# Nanobody swaps against the UPF0235 protein AUK45_00815

The target is the bacterial UPF0235 protein AUK45_00815.

Target sequence: MKYLRIKVIPKSPKTEIVGELDDGTIKIRVAAPPEKGKANAELIKFLAKHFGINKSDIKIISGKSEPLKLVKIES

Starting nanobody, numbered sequentially rather than by an antibody scheme: QVQLQESGGGLVQPGGSLRLSCAASGRIFSDDWWSWFRQAPGKEREFVAVAPSPGSTNFYADSVQGRFTVSRDDAKNTVYLQMNSLKPEDTAVYYCAILRRRGYILTPAYWGQGTQVTVSA

Backbone model:
Amino acid sequence: MKYLRIKVIPKSPKTEIVGELDDGTIKIRVAAPPEKGKANAELIKFLAKHFGINKSDIKIISGKSEPLKLVKIES
Amino acid sequence: QVQLQESGGGLVQPGGSLRLSCAASGRIFSDDWWSWFRQAPGKEREFVAVAPSPGSTNFYADSVQGRFTVSRDDAKNTVYLQMNSLKPEDTAVYYCAILRRRGYILTPAYWGQGTQVTVSA
């Protein structure tokens, strides 16, 4: 089990990791609007590809409607 | 080595409140995260709350958001979970954990033995 703290920047032209904050938060821009879970879905898709795992192994466990999210990865 | 000891569990009626404590012995780093997890019978252990370093935003599972408050007392090397508006579905063994950072990944490094919370009429 692994946990990630992610700050999402929505409405971006490309989905990518753009940096790490001093407290270990990862900034990820997402190519999706923030509304109706679209940014969350794009984030999960990106993380699945990035880690080479199934989308079903990735859960947003806190901050579903906020830019600052806690994500669990099943491994 | 770090040892964690939870206390404050018990039997409470629906709508009631309970305050859990978790005291650490041993060294806790400033970038360690204090967290609460729970496990109901026949279910997997699930995330409840985390108190990162002072000044950082706390995180809560959606199921407890607005009802539970996590806080830490650095002088006592202790983390707390204030549980309000308790429901029968909150019945579980509650575990304190230290999440340790390696890069941007947080991994549970230490677990307490757990304290039982039972919400029943």

Every structure here is a model, and every verdict on binding is computed from the modelled interface rather than measured.

## Round 1: V50Q+F59W+Y104H

In the nanobody's CDR2, V50 grazes target L70, while F59 lies against R5, S62, L68, K69 and L70. In CDR3, Y104 rests on target L4 and I26.

The calculation disfavors the trio, so the starting design remains the template. Q50 and H104 hydrogen-bond to target R5 and E20 respectively, but W59 loses S62 and L70, and H104 leaves L4. The new polar bonds may not repay the lost packing.

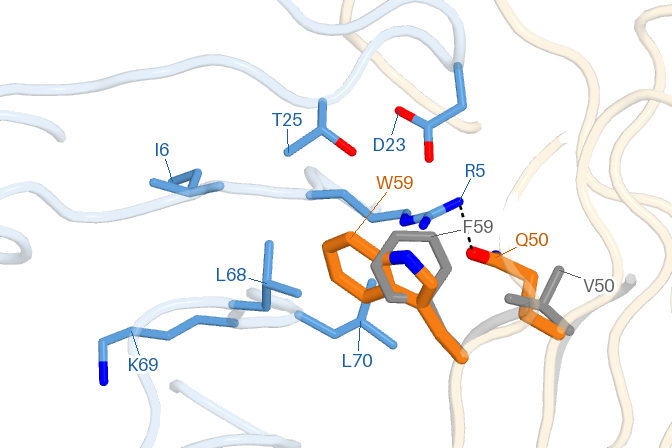
F59W and V50Q near target R5, L68, K69 and L70, with the old binder overlaid on the new pose, old side chains gray, new ones orange and target residues blue. In every panel, a dashed line is a polar contact in that particular model; some don't hold up in repeat predictions, and the text doesn't count them.

## Round 2: Y104P

Proline replaces the CDR3 tyrosine that touches target L4 and I26.

This swap is strongly favored and becomes the template. P104 keeps I26 and trades L4 for E20, while binder F59 slips off target K69. The contacts hardly explain so large a gain; proline may help by restricting the loop's backbone in this setting.

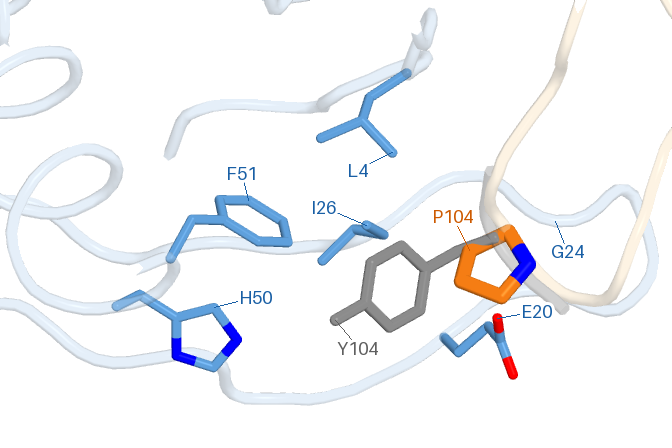
Y104P beside target L4, E20 and I26.

## Round 3: I105M+L106I

In CDR3, I105 touches target K2 and L4. L106 leans on the target's strand residue Y3 and hydrogen-bonds to it, backbone to backbone.

The pair is disfavored and dropped. The local contacts survive and M105 also reaches target F51, but binder P104 loses E20. A flexible methionine beside a newly β-branched residue may seat the loop less well.

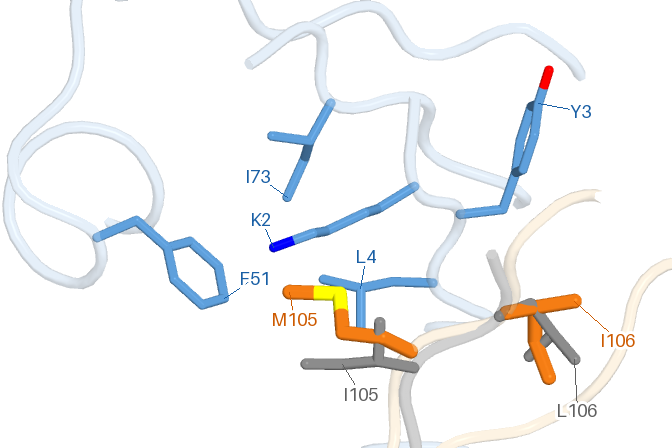
I105M and L106I with target K2, Y3, L4 and F51.

## Round 4: S56R

S56, in CDR2, has no lasting contact with the target.

Arginine here is strongly disfavored, and the template stands. R56 does form a salt bridge with target D23, so the contacts leave the penalty unexplained. One possibility is that adding positive charge in the region facing target R5 costs more than the bridge returns.

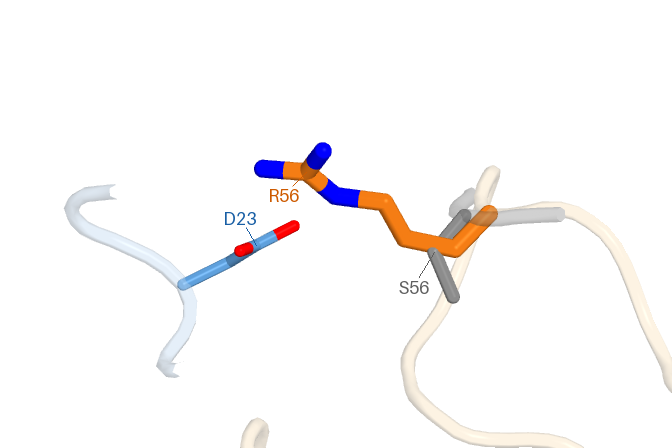
S56R with target D23.

## Round 5: R101G+L106I

Both swaps are in CDR3. R101 lies against target D23 and hydrogen-bonds to the backbone of D22 and D23; L106 sits on Y3.

The calculation strongly disfavors this combination. G101 no longer holds the acidic loop, I106 keeps only its backbone bond to Y3, and binder P104 loses E20. Removing the arginine anchor is a plausible cause, though L106I may share the blame.

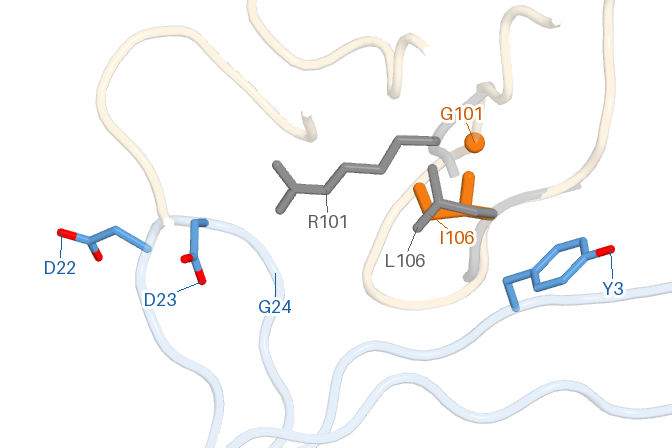
L106I and R101G with target Y3, D22 and D23.

## Round 6: S53E+S56R

Neither of these CDR2 serines engages the target steadily.

Together the swaps are favored, and both enter the template. E53 makes a salt bridge with target R5, and R56 makes one with D23. Binder F59 regains K69, although R101 loses its bond to D22. Since S56R alone was strongly disfavored, E53 is what turns the result around, perhaps by balancing the added charge as well as engaging R5. E53 without R56 is untested.

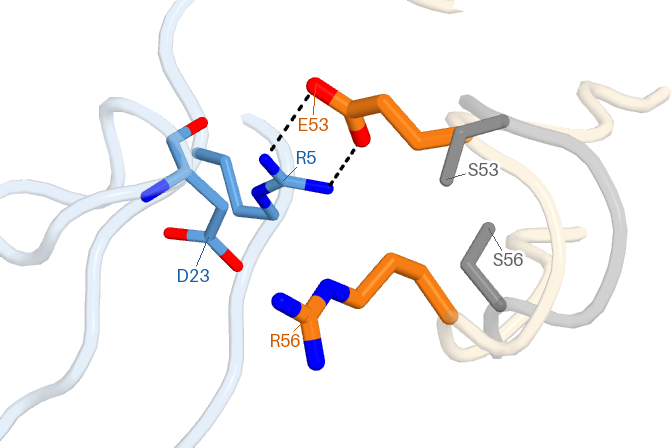
S56R and S53E with target R5 and D23.

## Round 7: P54A+P104Y+L106F

P54 in CDR2 stays clear of the target. In CDR3, P104 touches target E20 and I26, and L106 touches Y3.

The calculation is essentially indifferent, so the template is kept. A54 makes no steady contact, Y104 spans L4, E20 and I26, F106 holds Y3, and binder R101 recovers D22. Either the other swaps offset the returning tyrosine, or proline's advantage depends on its surroundings.

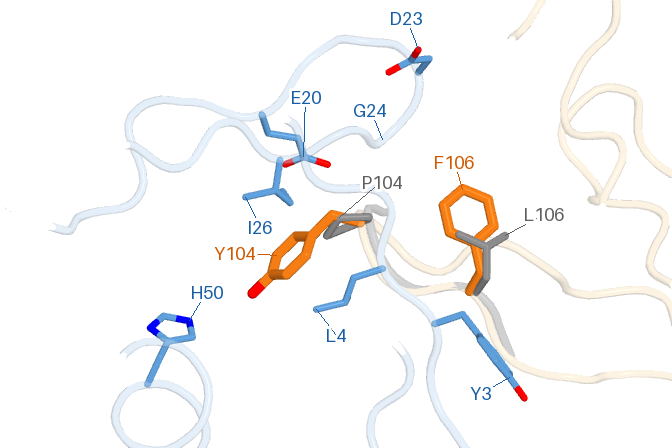
P104Y and L106F with target Y3, L4, E20 and I26.

## Round 8: F59L+P104A+I105L

F59 covers target R5, S62 and L68 through L70. In CDR3, P104 meets E20 and I26, and I105 meets K2 and L4.

This set is strongly disfavored. L59 retains only L68 and L70, and A104 only I26, while L105 keeps the same partners. Thinner packing in both loops probably accounts for it.

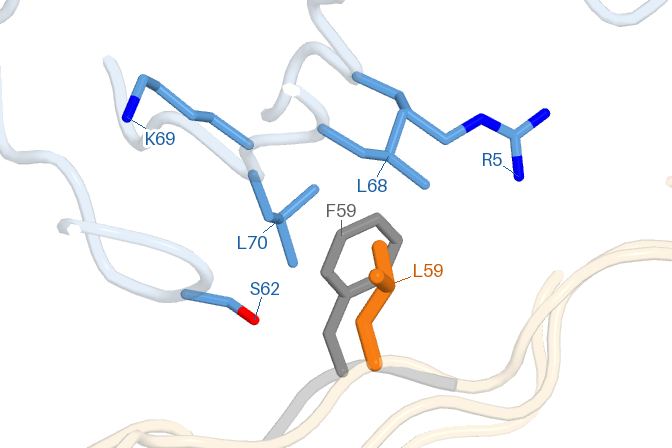
F59L with target R5, S62, L68, K69 and L70.

## Round 9: D31T+P52T+L106F

D31 in CDR1 has no steady partner, P52 in CDR2 brushes target R5, and L106 in CDR3 pairs with Y3.

The calculation favors these swaps, and all are carried forward. The threonines add no contacts, F106 keeps the backbone bond and lies against Y3, and binder R101 regains its bond to target D22. An aromatic ring may suit Y3, but L106F was also part of neutral round 7, so no single swap can claim the gain.

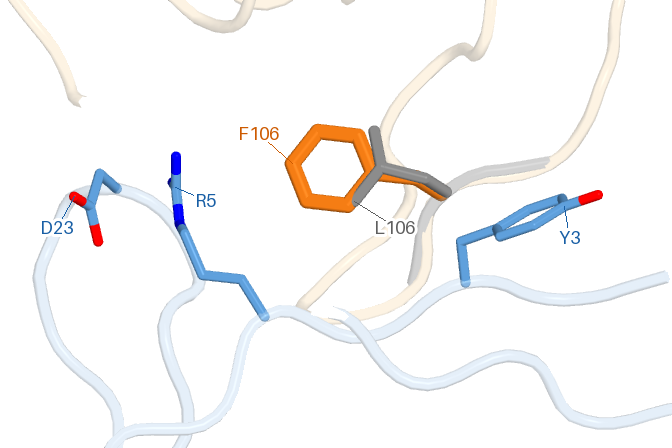
L106F with target Y3, R5 and D23.

## Round 10: V50W+F59M

Within CDR2, V50 only skims target L70, whereas F59 covers the patch formed by R5, S62 and L68 through L70.

The result is strongly disfavored. W50 reaches R5 and L70, M59 loses S62, and binder E53 loses its bridge to R5. Binder E44 also approaches the like-charged target E74. The bulky indole may be crowding R5 and shifting the pose.

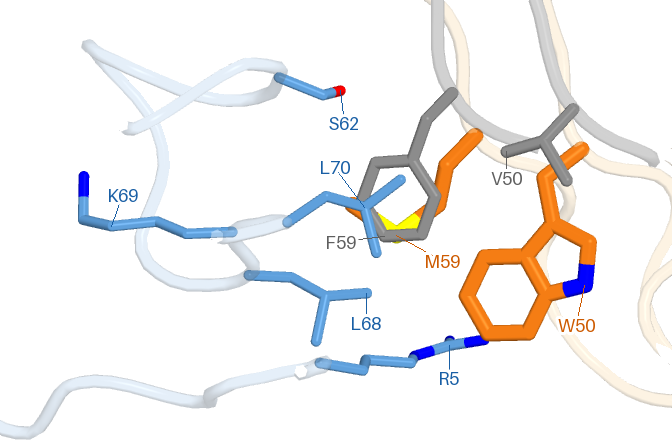
F59M and V50W with target R5, S62, L68, K69 and L70.

## Round 11: F59I

Isoleucine takes the place of the ring lying across target R5, S62 and L68 through L70.

On its own, this swap is disfavored. I59 touches just R5 and L70. Binder E53 loses R5, R56 switches from target D23 to D22, and T57 leaves L68. The flat ring thus seems to position the rest of CDR2 in a way a branched chain cannot.

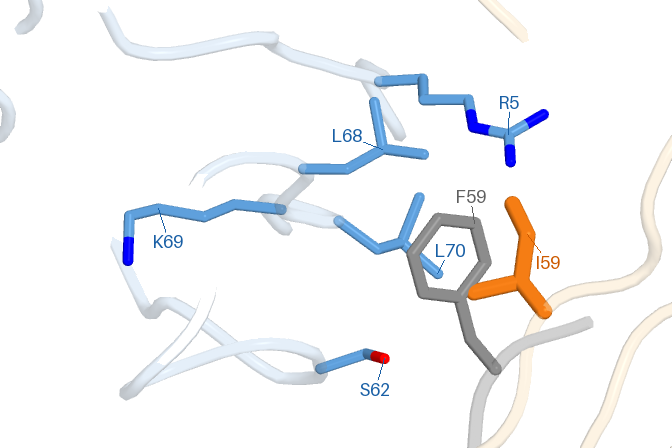
F59I with target R5, S62, L68, K69 and L70.

## Round 12: F59Q+T107L

F59 occupies the patch around target R5 and L70, and T107 in CDR3 rests against K2.

The calculation disfavors the pair. Q59 hydrogen-bonds to R5 and the L68 backbone but gives up S62, K69 and L70; L107 stays on K2. Again binder E53 loses its bridge and R56 moves to D22. Hydrogen bonds appear a poor substitute for covering this partly hydrophobic surface.

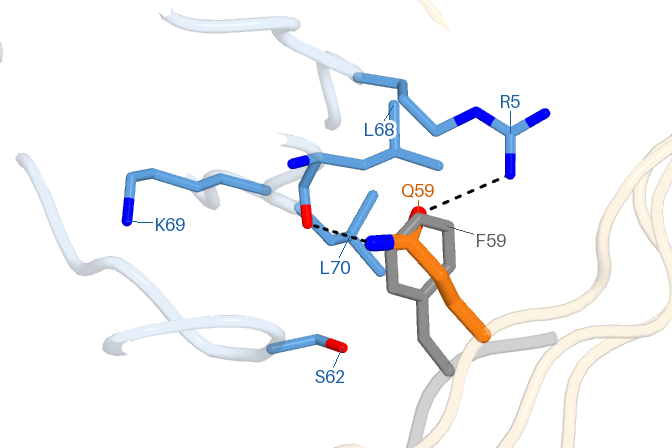
F59Q with target R5, S62, L68, K69 and L70.

## Round 13: T57L+G103K

T57 in CDR2 contacts target L68, while G103 in CDR3 just skirts E20 and G24.

These swaps are disfavored too. L57 keeps L68, and K103 touches G24 and bonds to the D22 backbone, but binder R101 no longer rests on D23. The lysine may compete with that arginine for the acidic loop.

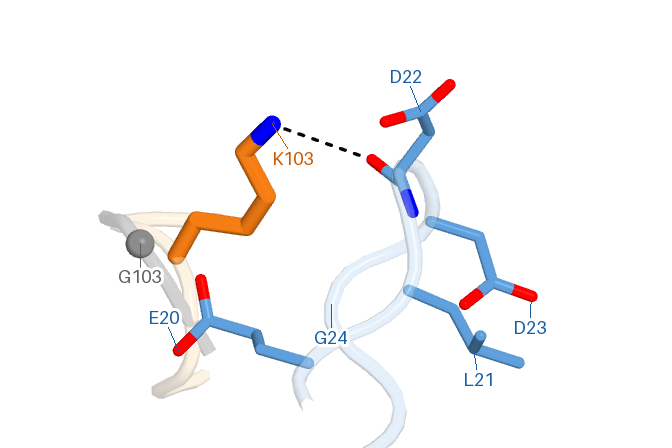
G103K with target E20, D22, D23 and G24.

## Round 14: R101Y+T107V

In CDR3, R101 lies on target D23 and bonds to the D22 backbone, and T107 touches K2.

The calculation disfavors the change. Y101 turns to G24 and hydrogen-bonds to E20, which binder P104 loses; V107 only grazes M1 and K2. As with glycine, a neutral residue at 101 probably serves the acidic loop less well.

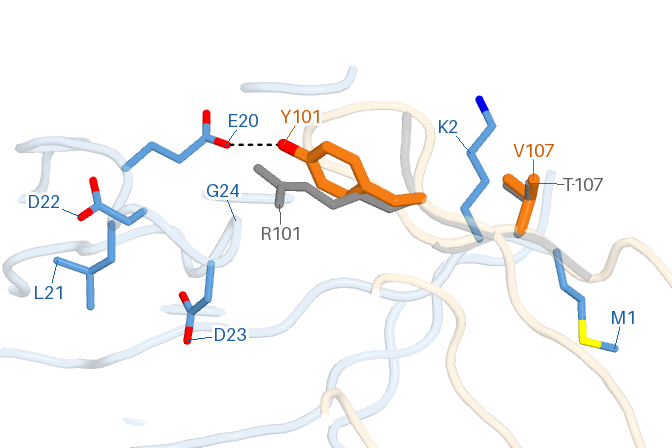
R101Y and T107V with target M1, K2, E20, D22, D23 and G24.

## Round 15: F59M+P104L

F59 spans target R5, S62 and L68 through L70, and P104 sits against E20 and I26.

This combination is disfavored, even though M59 keeps all of phenylalanine's partners and L104 adds G24. Binder E53 loses R5, R56 shifts to D22, and R101 leaves D23. Touching the same residues apparently does not reproduce the geometry the rings provide.

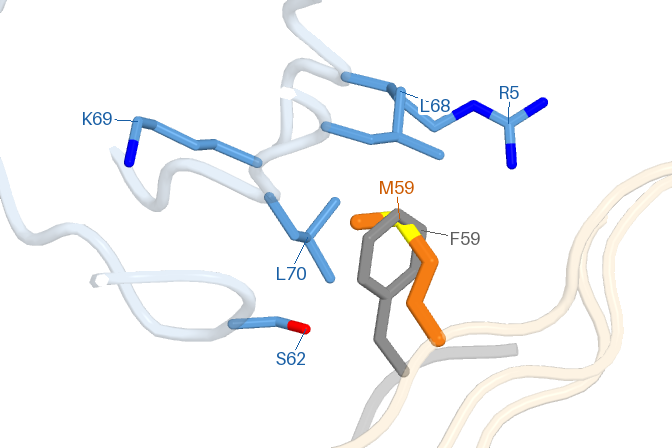
F59M with target R5, S62, L68, K69 and L70.

## Round 16: W33Y+L99F+G103A

W33 in CDR1 lies against target R5 and L70. In CDR3, L99 contacts Y3, and G103 passes close to E20 and G24.

The calculation strongly disfavors the set. F99 adds M1 and A103 brushes E20, but Y33 loses L70 and only skims R5 and D23. The salt bridges from binder E53 and R56 both disappear. The large indole may have been supporting that whole area, though this round does not isolate it.

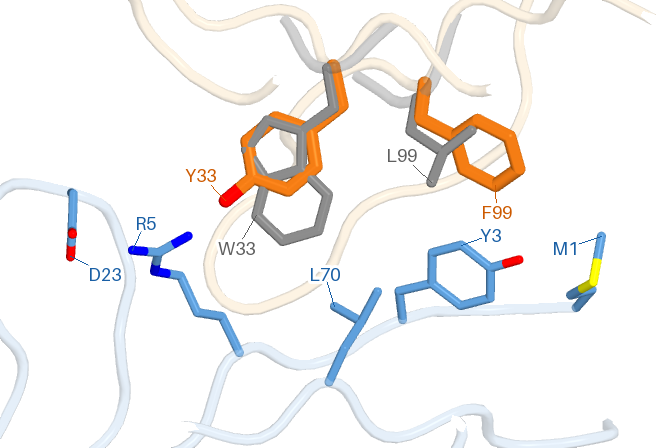
W33Y and L99F with target M1, Y3, R5, D23 and L70.

## Round 17: P108F

P108, late in CDR3, sits against target Y3.

Phenylalanine is disfavored here. It keeps Y3 and adds M1, and binder R101 picks up G24, so the contacts offer no explanation. Proline may matter for the loop's shape.

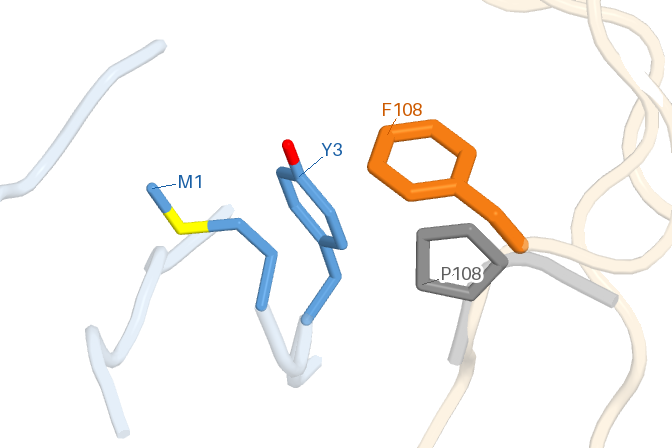
P108F with target M1 and Y3.

## Round 18: F106W

F106 in CDR3 meets target Y3 through both its ring and a backbone hydrogen bond.

The swap is neither favored nor disfavored, and F106 stays. W106 preserves the backbone bond while its side chain moves from Y3 to G24, suggesting some latitude for a large aromatic here.

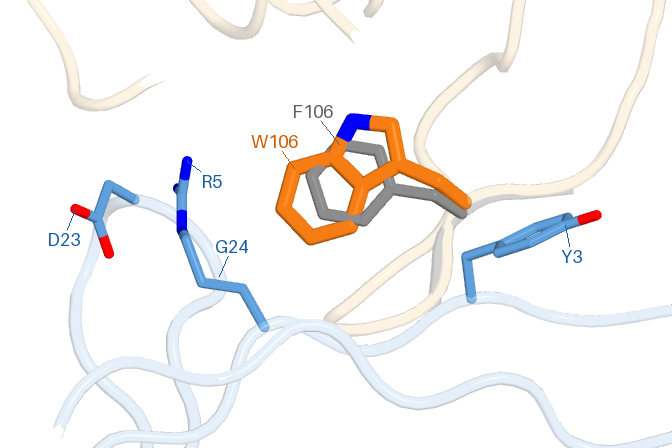
F106W with target Y3, R5, D23 and G24.

## Round 19: L99G+P104G+F106L

Within CDR3, L99 and F106 both touch target Y3, and P104 touches E20 and I26.

The calculation strongly disfavors this trio. L106 still holds Y3, but G99 loses it, and G104 keeps only a backbone bond to E20. Binder R101 loses its bond to D22, and T107 leaves K2. The glycines likely strip away packing and loosen the loop at once.

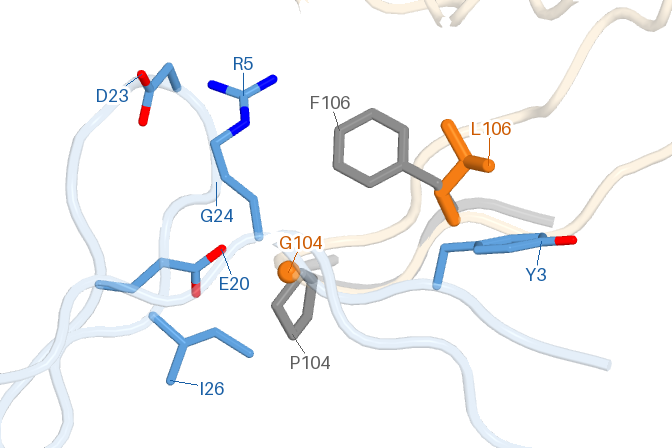
P104G and F106L with target Y3, E20, G24 and I26.

## The design carrying D31T+P52T+S53E+S56R+Y104P+L106F

The best design overall is the template from round 9. It is strongly favored over the starting nanobody, and its interface is predicted with confidence.

Final sequence: QVQLQESGGGLVQPGGSLRLSCAASGRIFSTDWWSWFRQAPGKEREFVAVATEPGRTNFYADSVQGRFTVSRDDAKNTVYLQMNSLKPEDTAVYYCAILRRRGPIFTPAYWGQGTQVTVSA

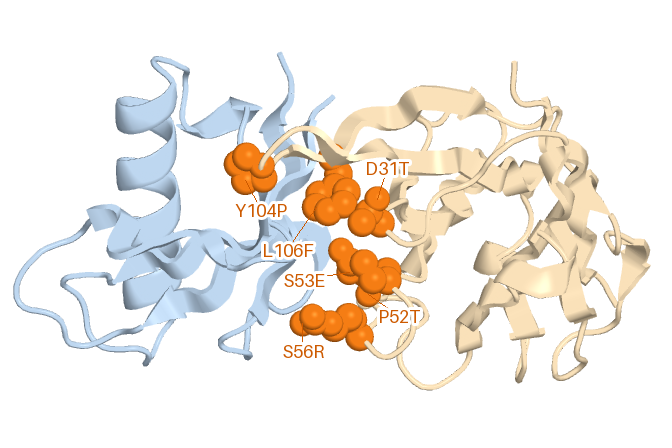
The whole final complex, with the target pale blue, the binder pale orange and side chains that differ from the start as orange spheres.

## What this target wants

The predictions favor broad aromatic cover over target R5 and the L68–L70 strand, supplied by binder F59 and W33. Every design replacing F59 is disfavored. Binder T57 adds contact with L68, and the framework contributes F47 against I61 and L70, and a Y60 backbone bond to S62. These framework contacts are untested by swaps.

Along target K2–L4, the models favor a backbone hydrogen bond from position 106 to Y3, with a large hydrophobic side chain there, phenylalanine and tryptophan doing about equally well. Binder F37, L99 and P108 surround Y3, while I105 and T107 meet K2. Proline is the preferred residue at 104, against target E20 and I26, although tyrosine is tolerated in one combination.

For charge, the calculation favors binder E53 opposite target R5, with R56 and R101 on the D22–D23 loop. It argues against R56 without E53, and designs with glycine at 99, 101 or 104, or larger residues at 50 or 103, all fare worse, though always alongside other swaps. Extra contacts alone are a poor guide, especially when they come at the cost of existing packing or the E53 bridge to R5.